The target was a bacterial CsbD family protein.

Target sequence: MNTDVVQGRWNEIRGSVKANWNKLTDDDLNEIAGRLHELEGHLQNRYGWPRAEARDSVSIFLRSIKL

Starting binder: SDDSLEEIEARFEKAFNAAKDPNAPSSARSALYRAFYRLFDAYEAAGDKEAIKKLLEKIKKQYKEAKKQGNEEGIPLFKQLANFLEANQ

Here is the predicted structure of the unmutated complex.
Amino acid sequence: MNTDVVQGRWNEIRGSVKANWNKLTDDDLNEIAGRLHELEGHLQNRYGWPRAEARDSVSIFLRSIKL
Amino acid sequence: SDDSLEEIEARFEKAFNAAKDPNAPSSARSALYRAFYRLFDAYEAAGDKEAIKKLLEKIKKQYKEAKKQGNEEGIPLFKQLANFLEANQ
């Protein structure tokens, strides 16, 4: 799934994002605005994950929501 | 050369046991994601829906265990693996 699809449907999926990663705040979600690289960066910050783990977490989430 | 299903299962089991530890390093969780996809793909390719159901039950059990342990890193990990299986069965 590419970043354009996520950006175009952000309002549909942001609730699922917050439910999946409960350390993300509404301000985080507003800053992310559906951009996958921003999501990875905010996860690194909130969870203290290396980039690779944040990427793994995002990858499996996107495969689960079937946009 | 392709790995056998037995090798794929063994690699998953090893990664699963390492990653479920509340003190597991990030590299152990990353290894579990990779081993998990490989195992799921092997079961799906075989059409083995029962193996996928058993895998889901194992993951859901570990999610509950992670919550009981206060395993902050395991909670999102096992939740996401279970969500993936539910979405793809």

Every structure and outcome described here was computed, by modelling each complex and assessing its interface, and none was measured.

The first variant, L81I, ranked better than the starting design. On the binder's helix 4, leucine and isoleucine alike only grazed the target's Ile60, while the binder's Tyr37 lost a hydrogen bond to the backbone of that residue. These contacts did not explain the gain. The mutation was kept, and this variant became the parent, the best design so far and the basis for further changes.

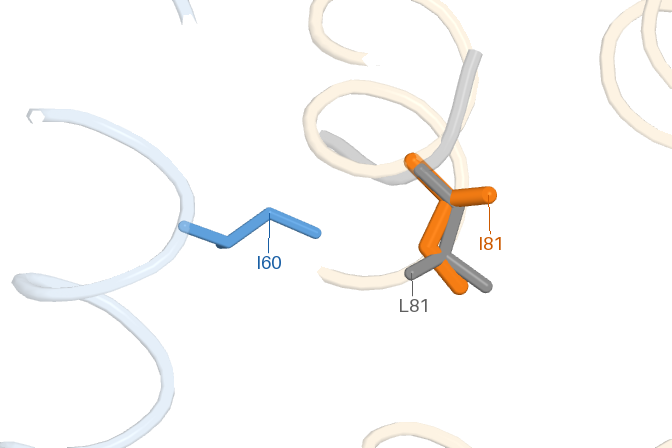
L81I beside the target's Ile60, with the old side chain in gray, the new one in orange and the target in blue. Throughout, dashed lines are the polar contacts of just the one model drawn; the text follows the consensus of the predictions, so the two can differ.

P76S and A87S, made together on helix 4, had a strongly negative predicted effect. In the parent, Pro76 rested against the target's Trp49 and Ala87 against its Ser64, but with two serines the binder could not be placed with confidence. Losing nonpolar surface at these contacts may have been costly, although neither mutation could be blamed individually.

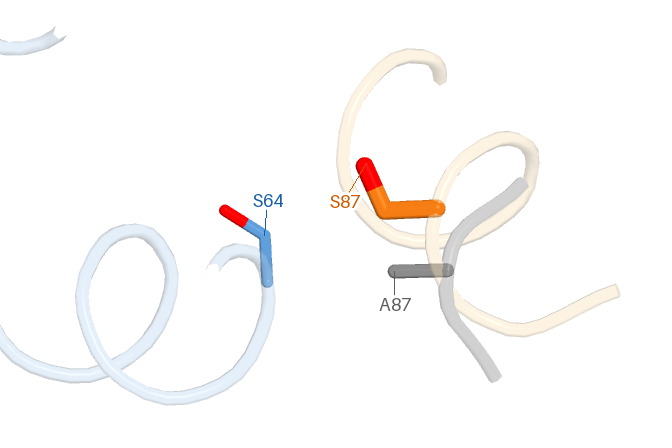
The A87S mutation with the target's Ser64.

With N88M, the binder was less likely to bind, by the model. Asn88, at the end of helix 4, had hydrogen-bonded to the backbone of the target's Arg63. Methionine, whose side chain cannot donate such a bond, merely brushed Arg63 and Ser64. The binder also lost the salt bridge from Glu72 to the target's Lys23 and the hydrogen bond from the Phe84 backbone to the target's Ser64.

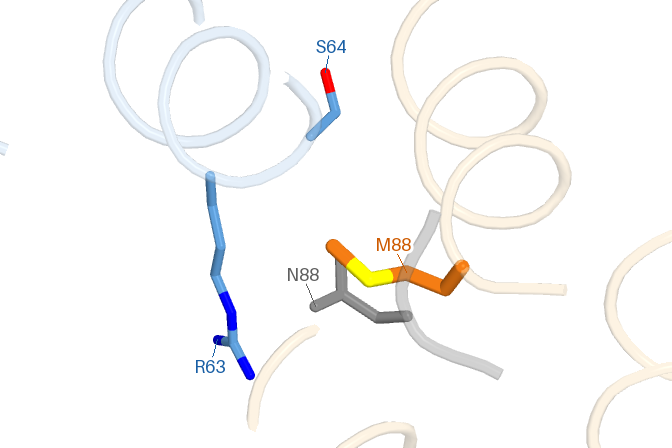
N88M near the target's Arg63 and Ser64.

A variant combining Y33L and Y37D on helix 2 ranked worse than the parent. Leu33 kept the tyrosine's contacts with the target's Asp56 and Ile60 and added Ser57. Asp37 still lay against the target's Ile60 and Arg63 and formed a salt bridge with the arginine. Further salt bridges appeared nearby, but the binder's Phe84 and Asn88 lost their hydrogen bonds to the target. The new charge pairs apparently did not make up for those bonds and the two aromatic rings.

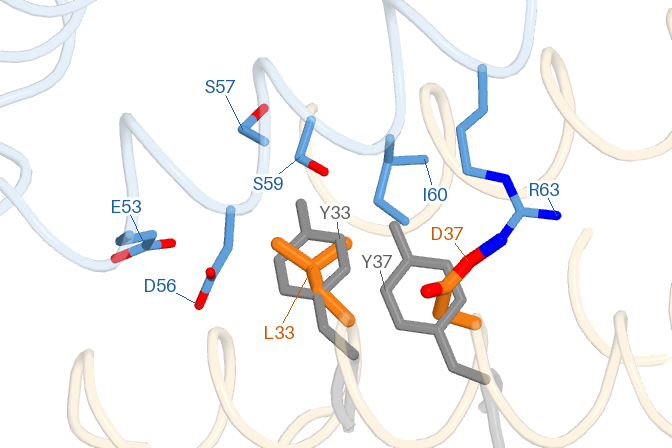
Y33L and Y37D with target residues including Asp56, Ser57, Ile60 and Arg63.

Q80R made binding far less likely in the model. Gln80, midway along helix 4, had nestled among the target's Asn20, Ser57 and Ile60, hydrogen-bonding to both the side chain and the backbone of Ser57. The arginine variant gave no reliable arrangement of the two proteins, suggesting that a longer, charged side chain could not reproduce the amide's fit.

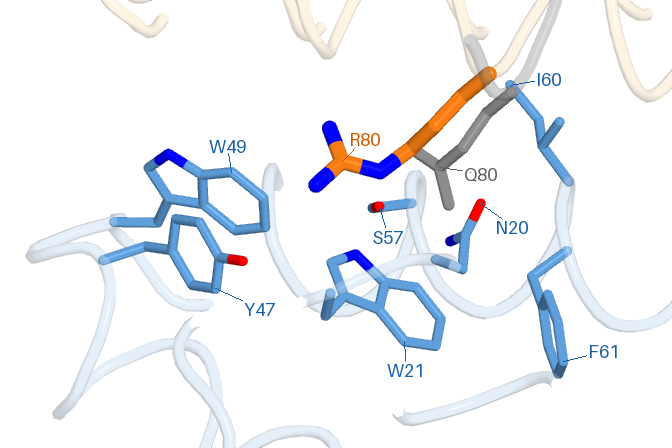
Q80R among target residues including Asn20, Trp21, Ser57 and Ile60.

The predicted effect of E86K, a charge reversal on helix 4, was negative. Neither glutamate nor lysine touched the target consistently, and the only contact change was a gain, between the binder's Gln80 and the target's Trp21. The interface therefore offered no clear reason for the decline.

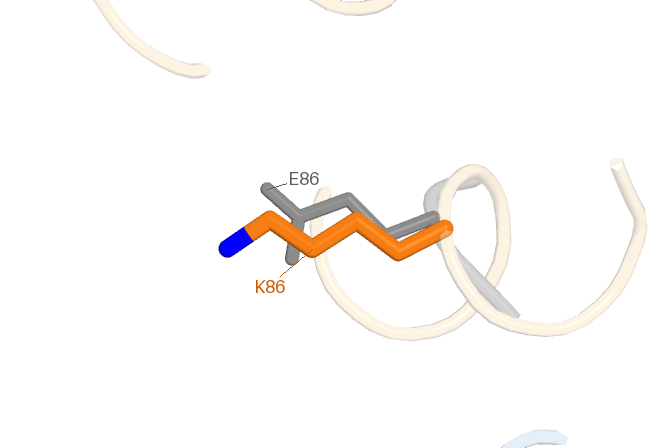
E86K, with no target residue close enough to be drawn.

A82L ranked far worse than the parent. Ala82, also on helix 4, had made no lasting contact with the target, yet leucine there left the binder's placement uncertain. The larger side chain may have disturbed the packing of the binder's own helices, though the contacts could not establish this.

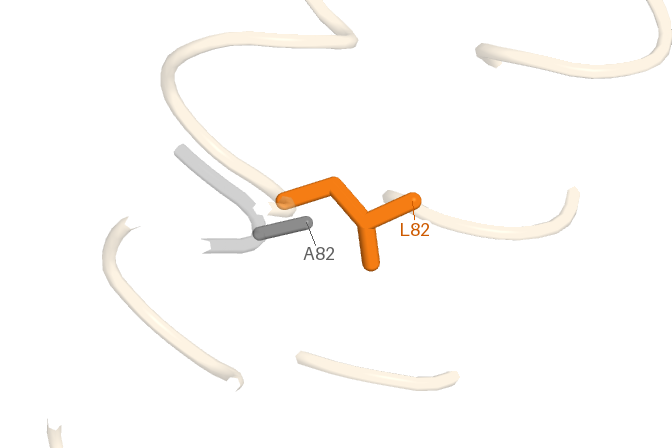
A82L, with no target residue within drawing range.

For N83R, the predicted effect was large and negative. Asn83 on helix 4 had only skimmed the target's Asn20 and Ser64, whereas arginine hydrogen-bonded to Asn20. That gain left the result unexplained, and it showed that an extra hydrogen bond need not mean a better design.

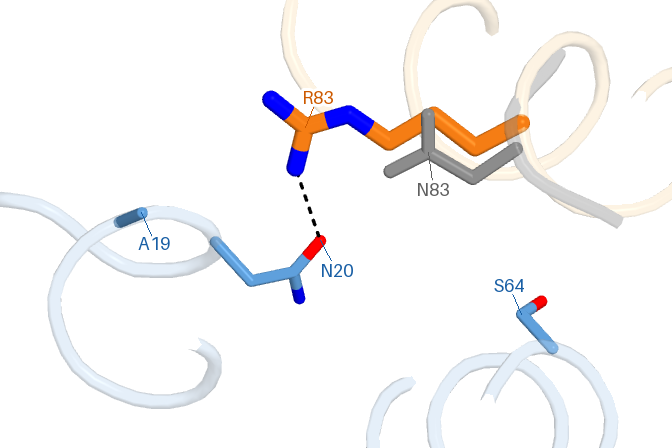
N83R with the target's Ala19, Asn20 and Ser64.

The N88Y variant was much less likely to bind, by the model. Tyrosine gave up the hydrogen bond to the backbone of the target's Arg63 and found no stable contact of its own. As with methionine, the binder's Glu72 salt bridge and Phe84 backbone bond disappeared too, and new contacts from helix 2 did not compensate. Both results suggested that this position suited a small polar amide better than a bulkier group.

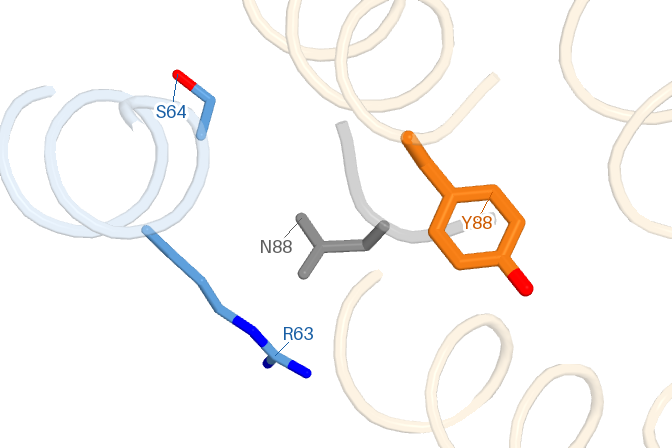
N88Y alongside the target's Arg63 and Ser64.

Y37W on helix 2 ranked worse. Tryptophan lay against the target's Ile60 and Arg63, as tyrosine had, but the hydrogen bonds from the binder's Phe84 and Asn88 were lost. The larger ring may have shifted how the end of helix 4 met the same stretch of the target.

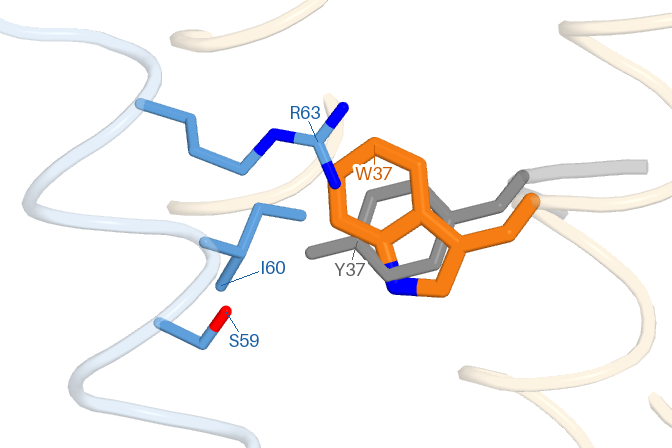
Y37W with the target's Ser59, Ile60 and Arg63.

Pairing Y37D with D41E had a negative predicted effect. Asp37 traded the tyrosine's packing against the target's Ile60 and Arg63 for a salt bridge to Arg63, while position 41, further along helix 2, had no consistent contact before or after. Despite some gains elsewhere, the binder lost its Glu72 salt bridge and the Phe84 and Asn88 hydrogen bonds. Those two bonds vanished in every variant that replaced Tyr37, so the tyrosine probably helped to seat this end of the interface.

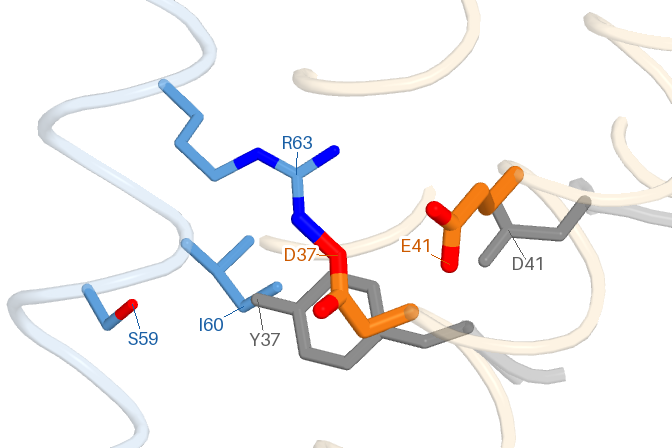
Y37D and D41E with the target's Ser59, Ile60 and Arg63.

N23K and E73N together ranked far better than the parent. The binder's position 23, in a loop, made no regular contact with the target as either residue. On helix 4, Glu73 had hydrogen-bonded to the target's Trp49 but sat close to its Glu53, another negative charge. Asn73 kept the bond without the charge, so relief of repulsion was a plausible explanation, although neither mutation was tested alone. In addition, the binder's Pro76 gained contact with the target's Tyr47, and Lys79 exchanged a hydrogen bond to the backbone of the target's Ala19 for packing against neighbouring Asn20. Both mutations joined L81I in the new parent.

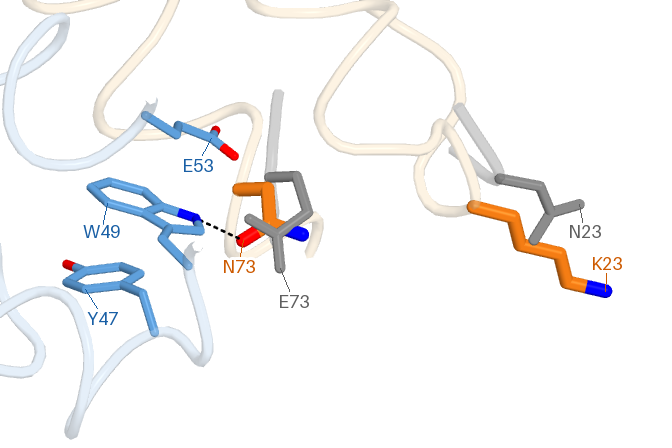
E73N and N23K, with the target's Tyr47, Trp49 and Glu53.

Against this parent, F84T had a strongly negative predicted effect. Phe84 on helix 4 had covered the target's Ile60 and Arg63 while its backbone bonded to Ser64. Threonine offered only a hydrogen bond to the Ile60 backbone, and the binder's Asn88 lost its bond as well. Polar contacts gained elsewhere seemed a poor substitute for the ring's broad hydrophobic surface.

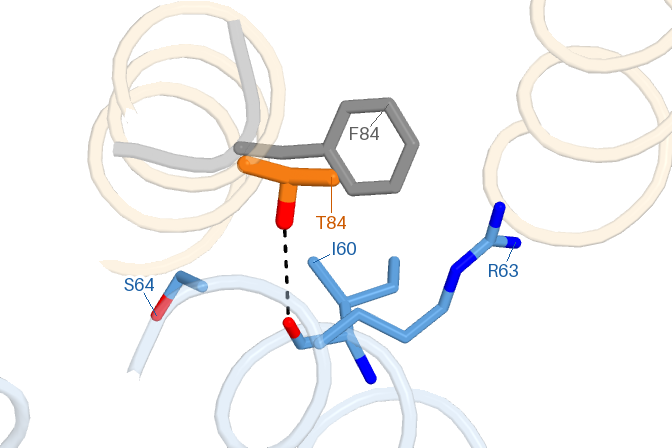
F84T with the target's Ile60, Arg63 and Ser64.

F84D also ranked far worse. The model found no dependable way to dock this variant, so its contacts could not be read. Aspartate removed the ring, as threonine had, and would have brought a charge near the target's nonpolar Ile60, which supported the inference that this position needed hydrophobic bulk.

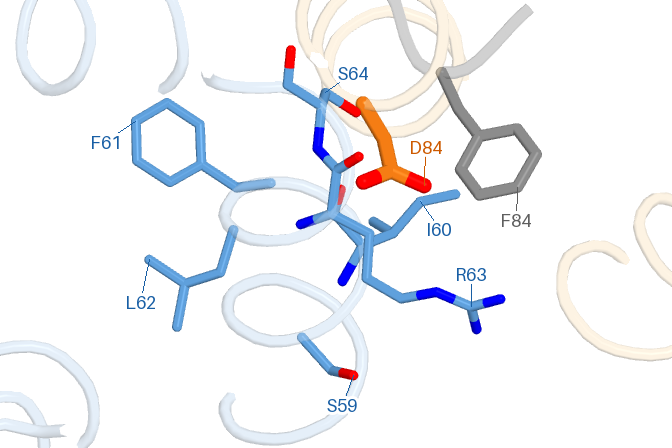
F84D laid onto the parent's pose, with target residues including Ile60, Arg63 and Ser64.

N73I left the binder far less likely to bind, by the model. Isoleucine lost the asparagine's hydrogen bond to the target's Trp49 and made no persistent contact in its place. The binder's Glu72 salt bridge went too, as did the packing of Pro76 and Lys79 against the target's Tyr47 and Asn20, respectively. Being uncharged was apparently not enough here, and the side chain seemed to need a hydrogen-bonding group as well.

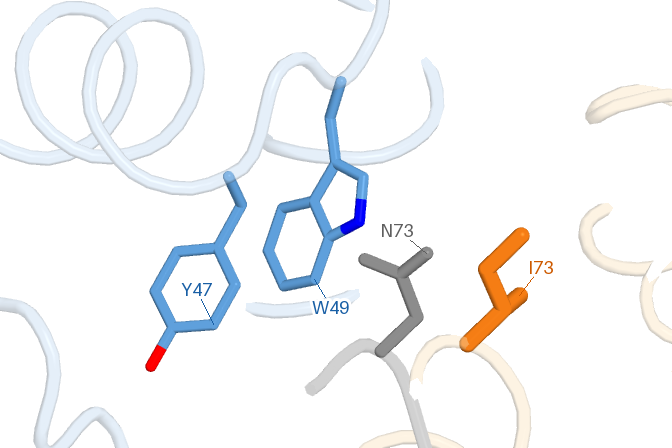
N73I near the target's Tyr47 and Trp49.

The predicted effect of Q80D was strongly negative. Aspartate hydrogen-bonded to the target's Asn20 and Ser57 and still touched Ile60, but it lacked glutamine's bond to the Ser57 backbone and its packing against Asn20 and Trp21. Aspartate is shorter, and its carboxylate cannot donate a hydrogen bond. Taken with Q80R, this pointed to a site that favored a neutral amide of glutamine's length.

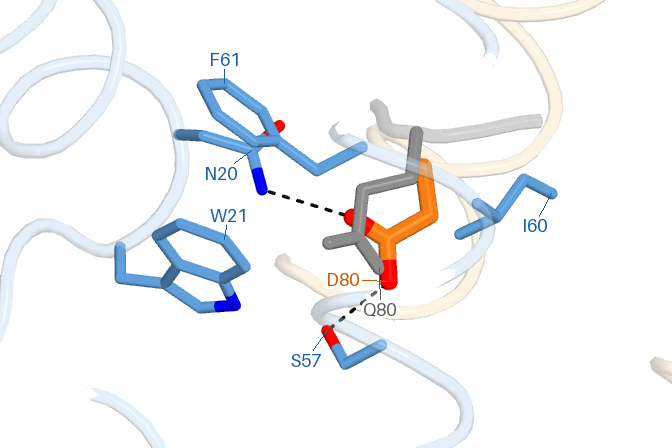
Q80D among the target's Asn20, Trp21, Ser57, Ile60 and Phe61.

Y33W ranked far below the parent. Tyr33 on helix 2 had spanned the target's Asp56 and Ile60, whereas tryptophan touched only Ile60, and the binder's Phe84 lost its backbone bond to the target's Ser64. The wider ring probably fitted this surface less well, despite also being aromatic.

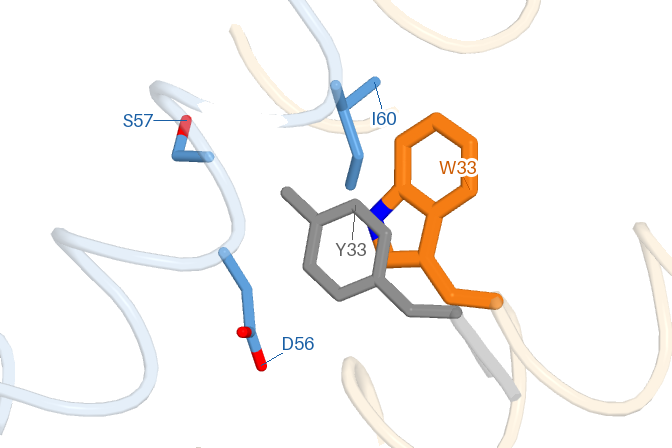
Y33W with the target's Asp56, Ser57 and Ile60.

The best design overall carried N23K, E73N and L81I. It ranked far better than the starting binder, and its interface was predicted with confidence.

Final binder: SDDSLEEIEARFEKAFNAAKDPKAPSSARSALYRAFYRLFDAYEAAGDKEAIKKLLEKIKKQYKEAKKQGNENGIPLFKQIANFLEANQ

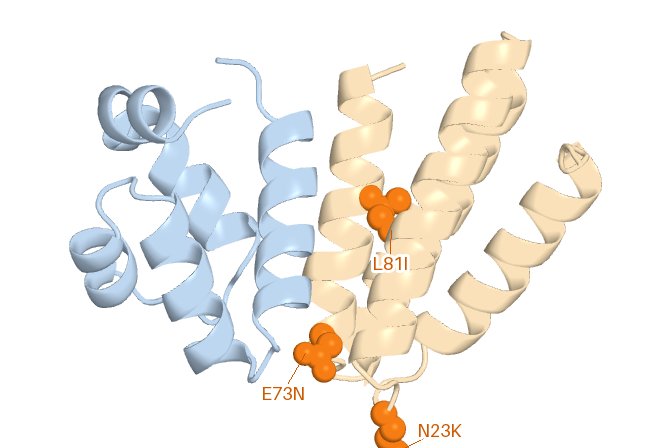
The whole final complex, with the target in pale blue, the binder in pale orange and the side chains that differ from the start as orange spheres.

The predictions favored a binder that gathered aromatic side chains around the target's Ile60: Tyr33, Phe36 and Tyr37 from helix 2, and Phe84 from helix 4. They also favored neutral amides along helix 4, with Asn73 bonding to the target's Trp49, Gln80 to its Ser57 and Asn88 to its Arg63 backbone. In the best design, Pro76 lay against the target's Trp21, Tyr47 and Trp49, while Arg29 and Glu72 formed salt bridges to its Glu53 and Lys23. Those two charged binder residues, like Phe36, were never varied.

The model disfavored tryptophan at binder positions 33 and 37, small polar residues at 84, charged replacements at 80, and hydrophobic replacements for the amides at 73 and 88. Leucine at 82, arginine at 83 and lysine at 86 also fared worse, and a negative charge beside the target's Glu53 appeared best avoided. Above all, the predictions favored preserving the aromatic packing and the amide hydrogen bonds over trading them for extra salt bridges.